The target is a DUF4354 family protein from Enterobacter kobei.

Target sequence: MFYKIIMFVYAALIFPTFASQVDDIAVFAFENSIGSISDNRNEAYVKSFNVTITNLSNEKVDLKGLCLKAFSPDKQSFVLHEADEILLTGSLKGNESLDGQATFVSKNSDVHNASMLKISKSC

Starting nanobody, numbered sequentially along its chain: QVQLVETGGGLVQAGGSLRLSCVASGGFSSIDRVGWFRQAPGKERDFVAGIYINTGKTYYQDSVKGRFTISRDNAKNTVYLQMNSLKPEDTAVYYCKARLRWFSLSDLTNHVWGRGTLVTVSS

Predicted starting complex, target first:
């Protein structure tokens, strides 16, 4: 939310495109489930979130080509394992929101520390 | 092991209707949600519609909202795609995909694809 104000200041100083569409996308993430799956020789750890993506700008945003990533408080990142497709390919008019679930999986338990989700141009 | 079989494809005139079926062998107990995807020649596979098996919550790509309806019959282990007001641009191979509650621990795979069914919409 406050990021928007900072981006306008920087854009005024430099001329180039100021806020990218990614900068005006807010991601709200609430833990849905946390757990693990194991058999005799293997294990995996799972964390899923209920996610709301909101376009804070007045311009339409297309989510296709963007990436949803998760981060722990110590800045370790996690790659999305799966999400509701509308979160990956949907489009948002100004001030519109989309809801869905996103799931992260890892062979170690570090993924259980994921607590923040962001939209990124970089996968 | 879950296997998916699509049926109901065929040739239909523009403005017509078709109902696709996706039957899950082994039942729905390991399935979290089912989605329909389509692939036109020379294009990437695109999301069409999805449904959560337990709640019945649905979601749709914008291009099919109001024309297509996804539904489920848990007693028959079947998900349907009712396609109305068909257009030539709806011509594609339609695939169903099941997202599993569990993961393959060897490669973290958590989904199964059907073989596809061809839908051709003539003008």
């Amino acid at each position: 939310m406050f990021y928007k104000i900072i981006m306008f200041v920087y854009a005024a100083l430099i001329f180039p495109t100021f806020a990218s569409q990614v900068d005006d996308i807010a991601v709200f993430a609430f833990e849905n489930s946390i757990g693990s799956i194991s058999d005799n020789r293997n294990e995996a750890y799972v964390k899923s979130f209920n996610v709301t993506i909101t376009n804070l700008s007045n311009e339409k945003v297309d989510l296709k080509g963007l990436c949803l990533k998760a981060f722990s408080p110590d800045k370790q990142s996690f790659v999305l394992h799966e999400a509701d497709e509308i979160l990956l390919t949907g489009s948002l008019k100004g001030n519109e929101s989309l809801d869905g679930q996103a799931t992260f999986v890892s062979k170690n338990s570090d993924v259980h520390n994921a607590s923040m989700l962001k939209i990124s141009k970089s996968c | 092991q879950v296997q998916l079989v699509e049926t109901g494809g065929g040739l239909v005139q523009a403005g017509g209707s078709l109902r696709l079926s996706c039957v899950a062998s082994g039942g729905f107990s390991s399935i979290d949600r089912v989605g329909w995807f389509r692939q036109a020649p020379g294009k990437e596979r695109d999301f069409v519609a999805g449904i959560y098996i337990n709640t019945g919550k649905t979601y749709y790509q914008d291009s099919v909202k109001g024309r297509f309806t996804i539904s489920r019959d848990n007693a028959k282990n079947t998900v349907y795609l009712q396609m109305n007001s068909l257009k030539p641009e709806d011509t594609a191979v339609y695939y169903c995909k099941a997202r599993l509650r569990w993961f393959s621990l060897s490669d973290l795979t958590n989904h199964v694809w059907g073989r596809g069914t061809l839908v051709t919409v003539s003008s």

All structures and outcomes here are computed predictions, not laboratory measurements.

## Round 1: R33Y and F103Q

What is the expected binding outcome of R33Y with F103Q? Probably diminished binding, so the starting design stays. In the binder's CDR1 loop, R33 forms a salt bridge with target D84, which tyrosine only grazes. In CDR3, F103 rests against target I37, V46, H81 and V105, while glutamine just brushes I37. Losing either the charge pair or the largely hydrophobic contact could explain the decline.

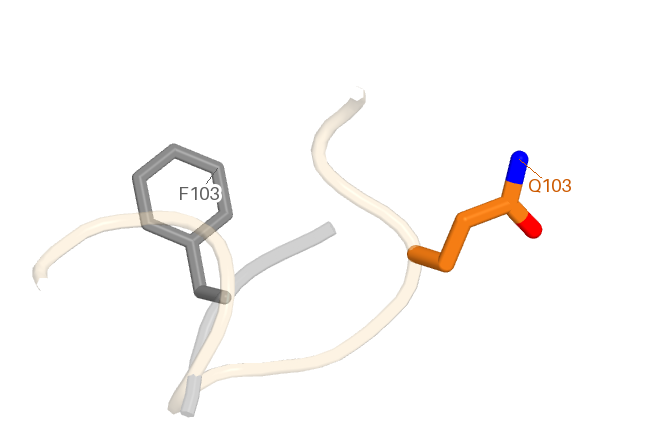
F103Q with the old binder laid onto the new pose, old side chain gray and new orange; target residues, otherwise blue, are too distant to be drawn. These views use one predicted model apiece and draw its polar contacts as dashes; the text counts only contacts that most of the models share.

## Round 2: Y59W and L108F

What is the call on Y59W with L108F: keep, cut, or indifferent? Cut; predicted binding worsens sharply. Y59 in CDR2 hydrogen-bonds to target D84 and leans on I86. L108 in CDR3 lies against target V105 and K107, with its backbone bonded to H81. The variant cannot be placed reliably. Larger rings may crowd the interface, but neither swap can be blamed alone.

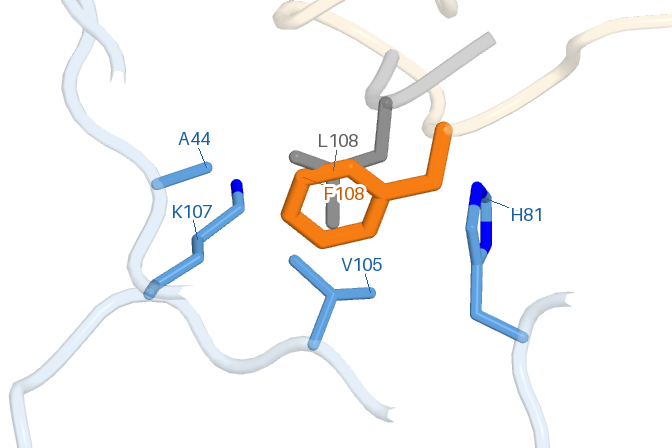
L108F with target A44, H81, V105 and K107.

## Round 3: L108D

Is L108D harmful or helpful? Very harmful, according to the prediction. Aspartate brings a negative charge to where leucine meets target V105 and K107, and no dependable binding arrangement emerges. The nearby lysine apparently cannot make up for the loss of a nonpolar side chain.

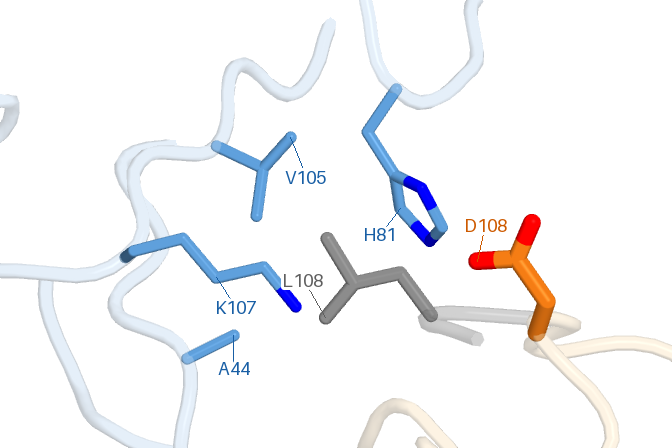
L108D with target A44, H81, V105 and K107.

## Round 4: N110Y

What is N110Y expected to do to binding? Probably improve it, making this the best design so far. N110 in CDR3 hydrogen-bonds to target E82, whereas tyrosine has no lasting contact. Elsewhere in the loop, W102 settles against target V46, H81 and E82, while F103 leaves target I37, H81 and V105. The benefit may therefore be indirect, through a rearranged loop.

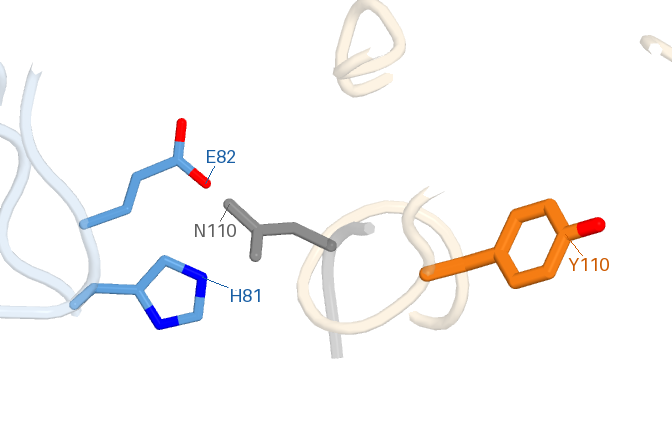
N110Y with target H81 and E82.

## Round 5: Y52N

Keep, cut, or indifferent on Y52N? Cut; modelled binding falls far below that of the N110Y design. Y52 in CDR2 lies against target D84 and hydrogen-bonds to it. Asparagine, probably too short to reach, holds no steady contact. The binder also shifts, and its W102 comes away from target V46, H81 and E82.

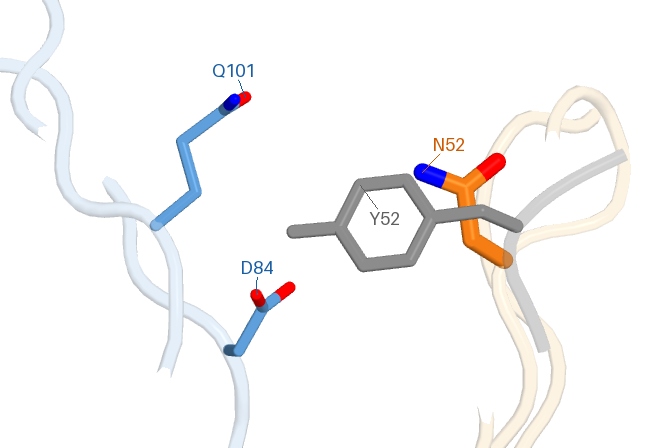
Y52N with target D84 and Q101.

## Round 6: R33S

Does R33S harm or help? It harms predicted binding greatly. In the best design so far, R33 pairs with target D84 and hydrogen-bonds to Q101. Serine has neither the charge nor the reach of arginine, which may be why the binder finds no convincing placement.

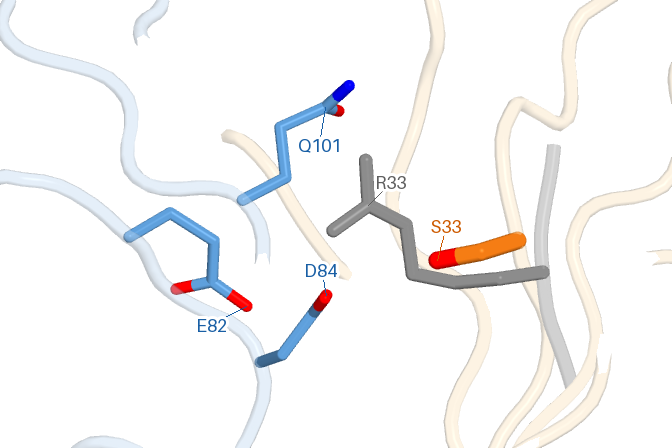
R33S with target E82, D84 and Q101.

## Round 7: L105K

What binding outcome is expected from L105K? Probably much diminished binding. L105 in CDR3 nestles among target I37, S38, D39, N42 and A44, and with lysine the complex becomes uncertain. Although target D39 is acidic, this patch seems to prefer a compact nonpolar group to a long, charged one.

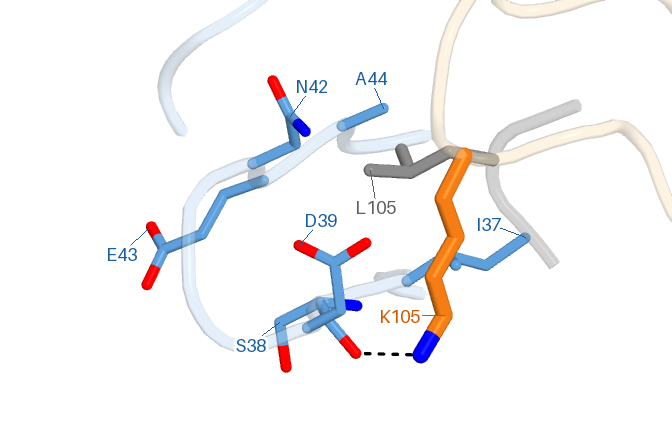
L105K with target I37, S38, D39, N42, E43 and A44.

## Round 8: S104K

What is the call on S104K: keep, cut, or indifferent? Keep; predicted binding improves, and the best design so far now carries N110Y and S104K. Serine and lysine alike only skim target I37 from this CDR3 position, so local contacts do not explain the gain. A salt bridge appears elsewhere, between the binder's framework residue E44 and target K64, and may contribute.

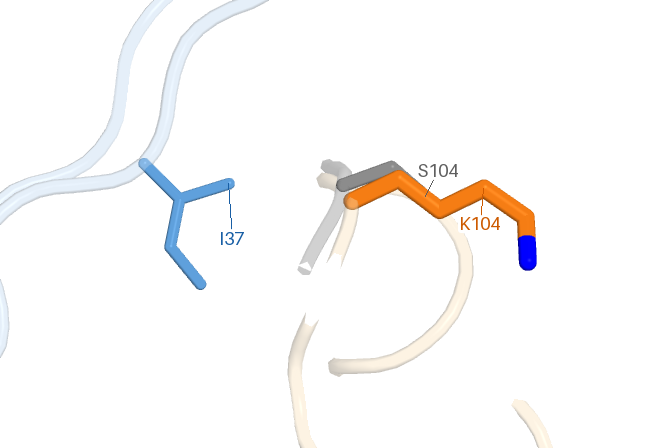
S104K with target I37.

## Round 9: Y52F

Is Y52F harmful or helpful? Very harmful to computed binding. Phenylalanine keeps the ring against target D84 but loses the hydrogen bond to it, along with the contact with target Q101. Since the swap removes only a hydroxyl, that group appears central to what the binder's Y52 provides.

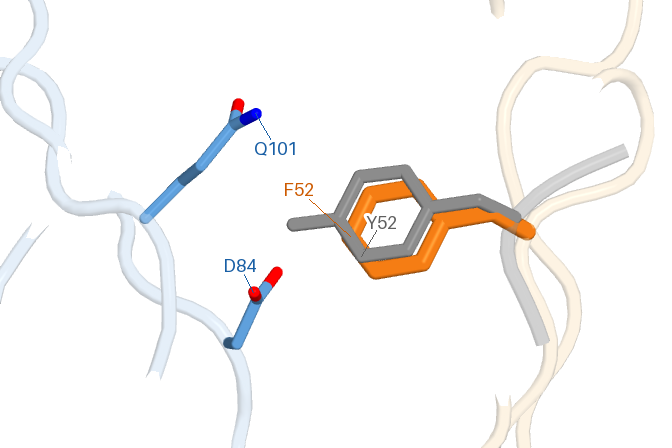
Y52F with target D84 and Q101.

## Round 10: L108S

What is the expected effect of L108S? Probably far weaker binding. The binder's L108 now touches target I37 and still bonds to H81 through its backbone. Serine could in principle keep a backbone bond, yet the variant has no reliable position on the target. As with aspartate, this suggests that leucine's nonpolar side chain matters.

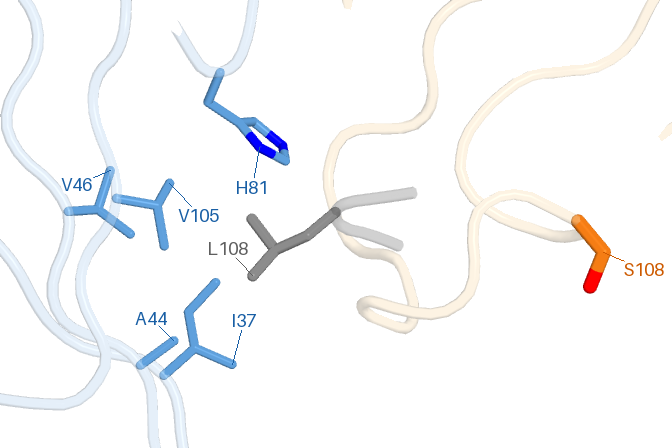
L108S laid onto the earlier design's pose, with target I37, A44, V46, H81 and V105.

## Round 11: R33N

Keep, cut, or indifferent on R33N? Cut; predicted binding drops steeply, and the modelled arrangement is unreliable. Asparagine can form hydrogen bonds, but being short and neutral it cannot replace the salt bridge from binder R33 to target D84. Polarity alone seems insufficient here.

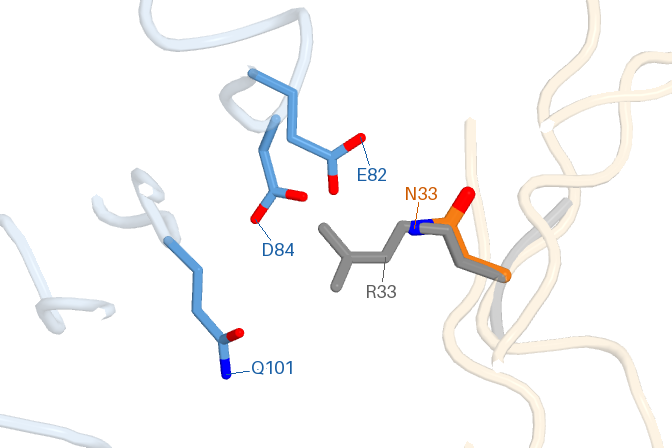
R33N laid onto the earlier design's pose, with target E82, D84 and Q101.

## Round 12: Y59D

Does Y59D hurt or help? It hurts badly in the prediction. Binder Y59 rests on target D84 and I86. Aspartate keeps the I86 contact but puts a negative charge beside D84, so repulsion is a likely cause. The binder's R33 and R99 gain salt bridges to target E85 and D84 respectively, but its W102 loses target H81 and E82, and its L105 loses target D39.

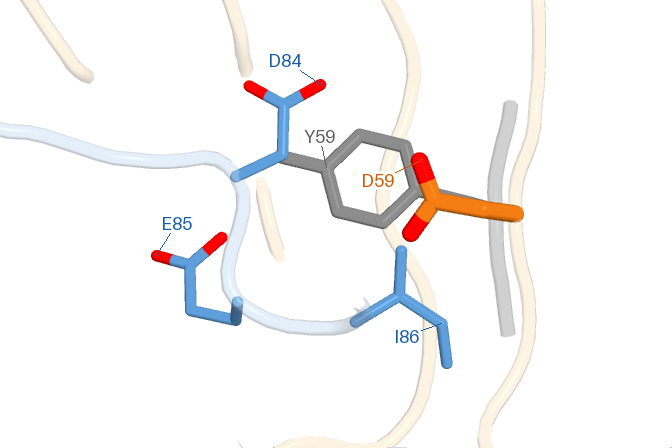
Y59D with target D84, E85 and I86.

## Round 13: Y52G and T109D

What is expected of Y52G with T109D? Probably greatly diminished binding. Glycine gives up Y52's hydrogen bond to target D84 and its contact with D84 and Q101. In CDR3, position 109 hardly reaches target H81 before or after. The earlier swaps at 52 make glycine the likelier cause, though T109D is not tested alone.

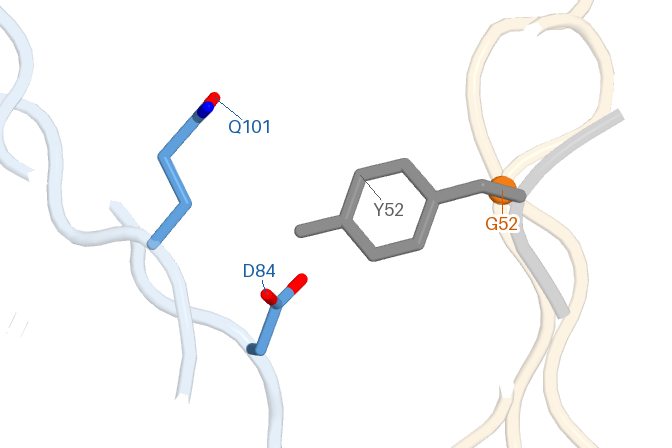
Y52G with target D84 and Q101.

## Round 14: Y59R and L105R

What is the call on Y59R with L105R: keep, cut, or indifferent? Cut; computed binding is far worse. Binder Y59 sits against target D84 and I86, and binder L105 against target I37, D39, N42, E43 and A44. With the arginines, no trustworthy complex emerges, despite the acidic neighbors. The result echoes L105K, but the share of each swap is unknown.

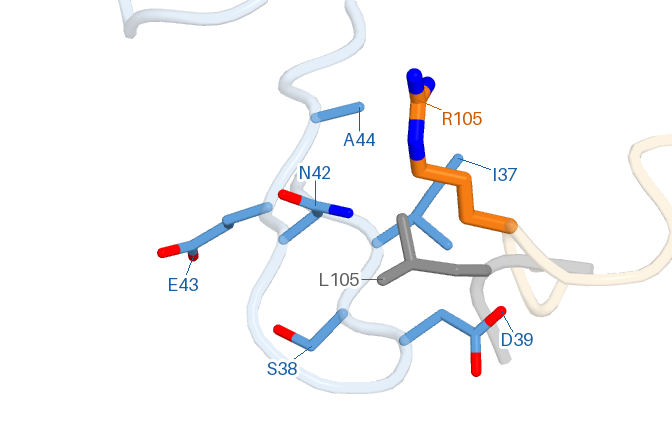
L105R with target I37, S38, D39, N42, E43 and A44.

## Round 15: R99K

Is R99K harmful or helpful? Strongly harmful, as modelled. At this CDR3 position, lysine preserves both arginine's close contact with target E82 and the salt bridge. Binder L105 loses touch with target A44, but the contacts hardly explain so large a drop. Arginine's broad, flat charged group may offer a geometry that lysine cannot.

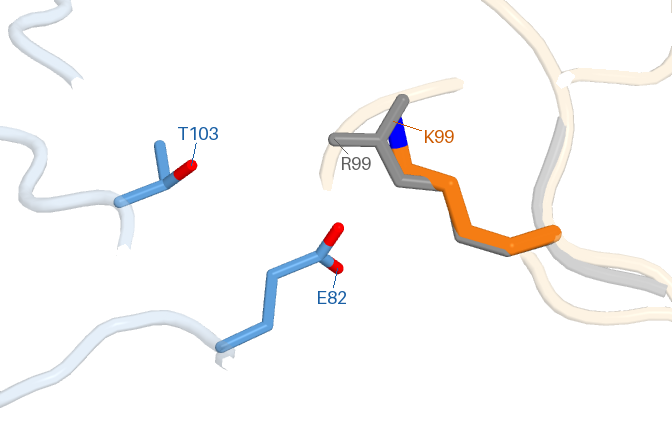
R99K with target E82 and T103.

## Round 16: R99P and K104R

What is the expected outcome of R99P with K104R? Probably much weaker binding. Proline removes the charge that pairs binder R99 with target E82 and may distort CDR3. K104R conserves the charge at a position that only grazes target I37. The variant cannot be placed with confidence, and proline is the more plausible cause, though the swaps are not separated.

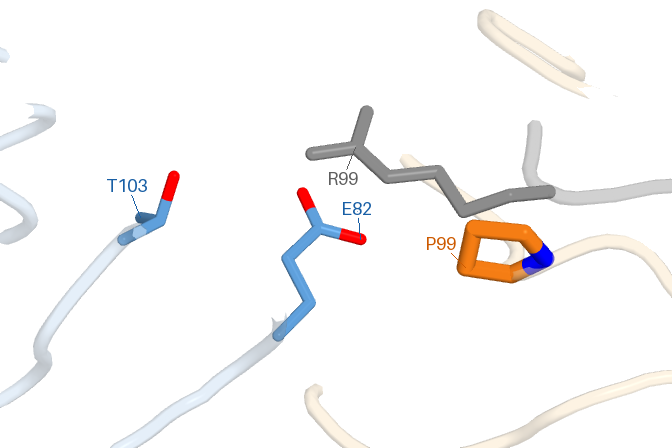
R99P with target E82 and T103.

## Round 17: Y59N and L105P

Keep, cut, or indifferent on Y59N with L105P? Keep; predicted binding improves, and both swaps join the best design so far. Where Y59 simply rests on target D84 and I86, asparagine keeps the I86 contact and hydrogen-bonds to D84 and the backbone of target D99. Proline covers much the same target patch as leucine, retaining I37, D39, N42 and E43 while trading A44 for S38.

Elsewhere, binder R33 gains a salt bridge to target E85, and binder R101 a hydrogen bond to target T103, while binder W102 leaves target H81 and E82. A neutral amide plausibly suits the acidic surface, and proline may stiffen CDR3 while staying nonpolar, but neither swap can take the credit alone.

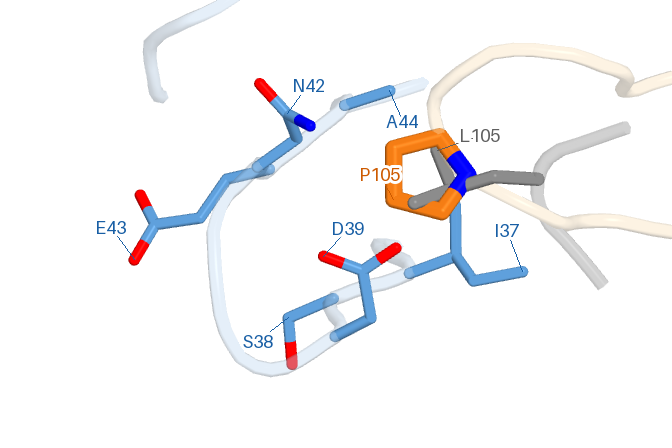
L105P with target I37, S38, D39, N42, E43 and A44.

## Which design comes out best?

The overall best carries Y59N, S104K, L105P and N110Y. It is predicted to bind far better than the start, and its interface is modelled with confidence.

Final sequence: QVQLVETGGGLVQAGGSLRLSCVASGGFSSIDRVGWFRQAPGKERDFVAGIYINTGKTNYQDSVKGRFTISRDNAKNTVYLQMNSLKPEDTAVYYCKARLRWFKPSDLTYHVWGRGTLVTVSS

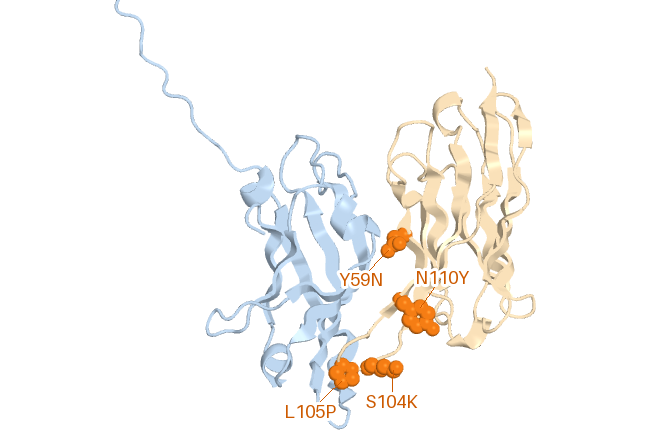
The whole final complex, with the target pale blue, the binder pale orange and the side chains that differ from the start as orange spheres.

## What does this target want from a binder?

The predictions favor positive charges and hydrogen-bond donors facing the target's acidic E82, D84 and E85. On the binder, that means arginine at 33 for D84 and E85, arginine at 99 for E82, and tyrosine at 52, hydroxyl included, for D84. Position 59 does best with a neutral donor that also touches target I86. In the final model, binder F37, F47 and K97 gather around target E85, and binder E44 pairs with target K64, though no swap tests these positions.

Further along CDR3, the predictions favor modest nonpolar side chains: leucine at 108 near target H81, and leucine or proline at 105 against the patch around target I37 and N42. Proline's advantage is seen only together with N59. Lysine at 104 and tyrosine at 110 are also favored, apparently for indirect reasons.

They disfavor an acid at binder position 59, a long positive side chain at 105, and a small polar or acidic one at 108. They also argue against replacing R33, Y52 or R99, where even swaps as mild as Y52F and R99K carry a large predicted cost.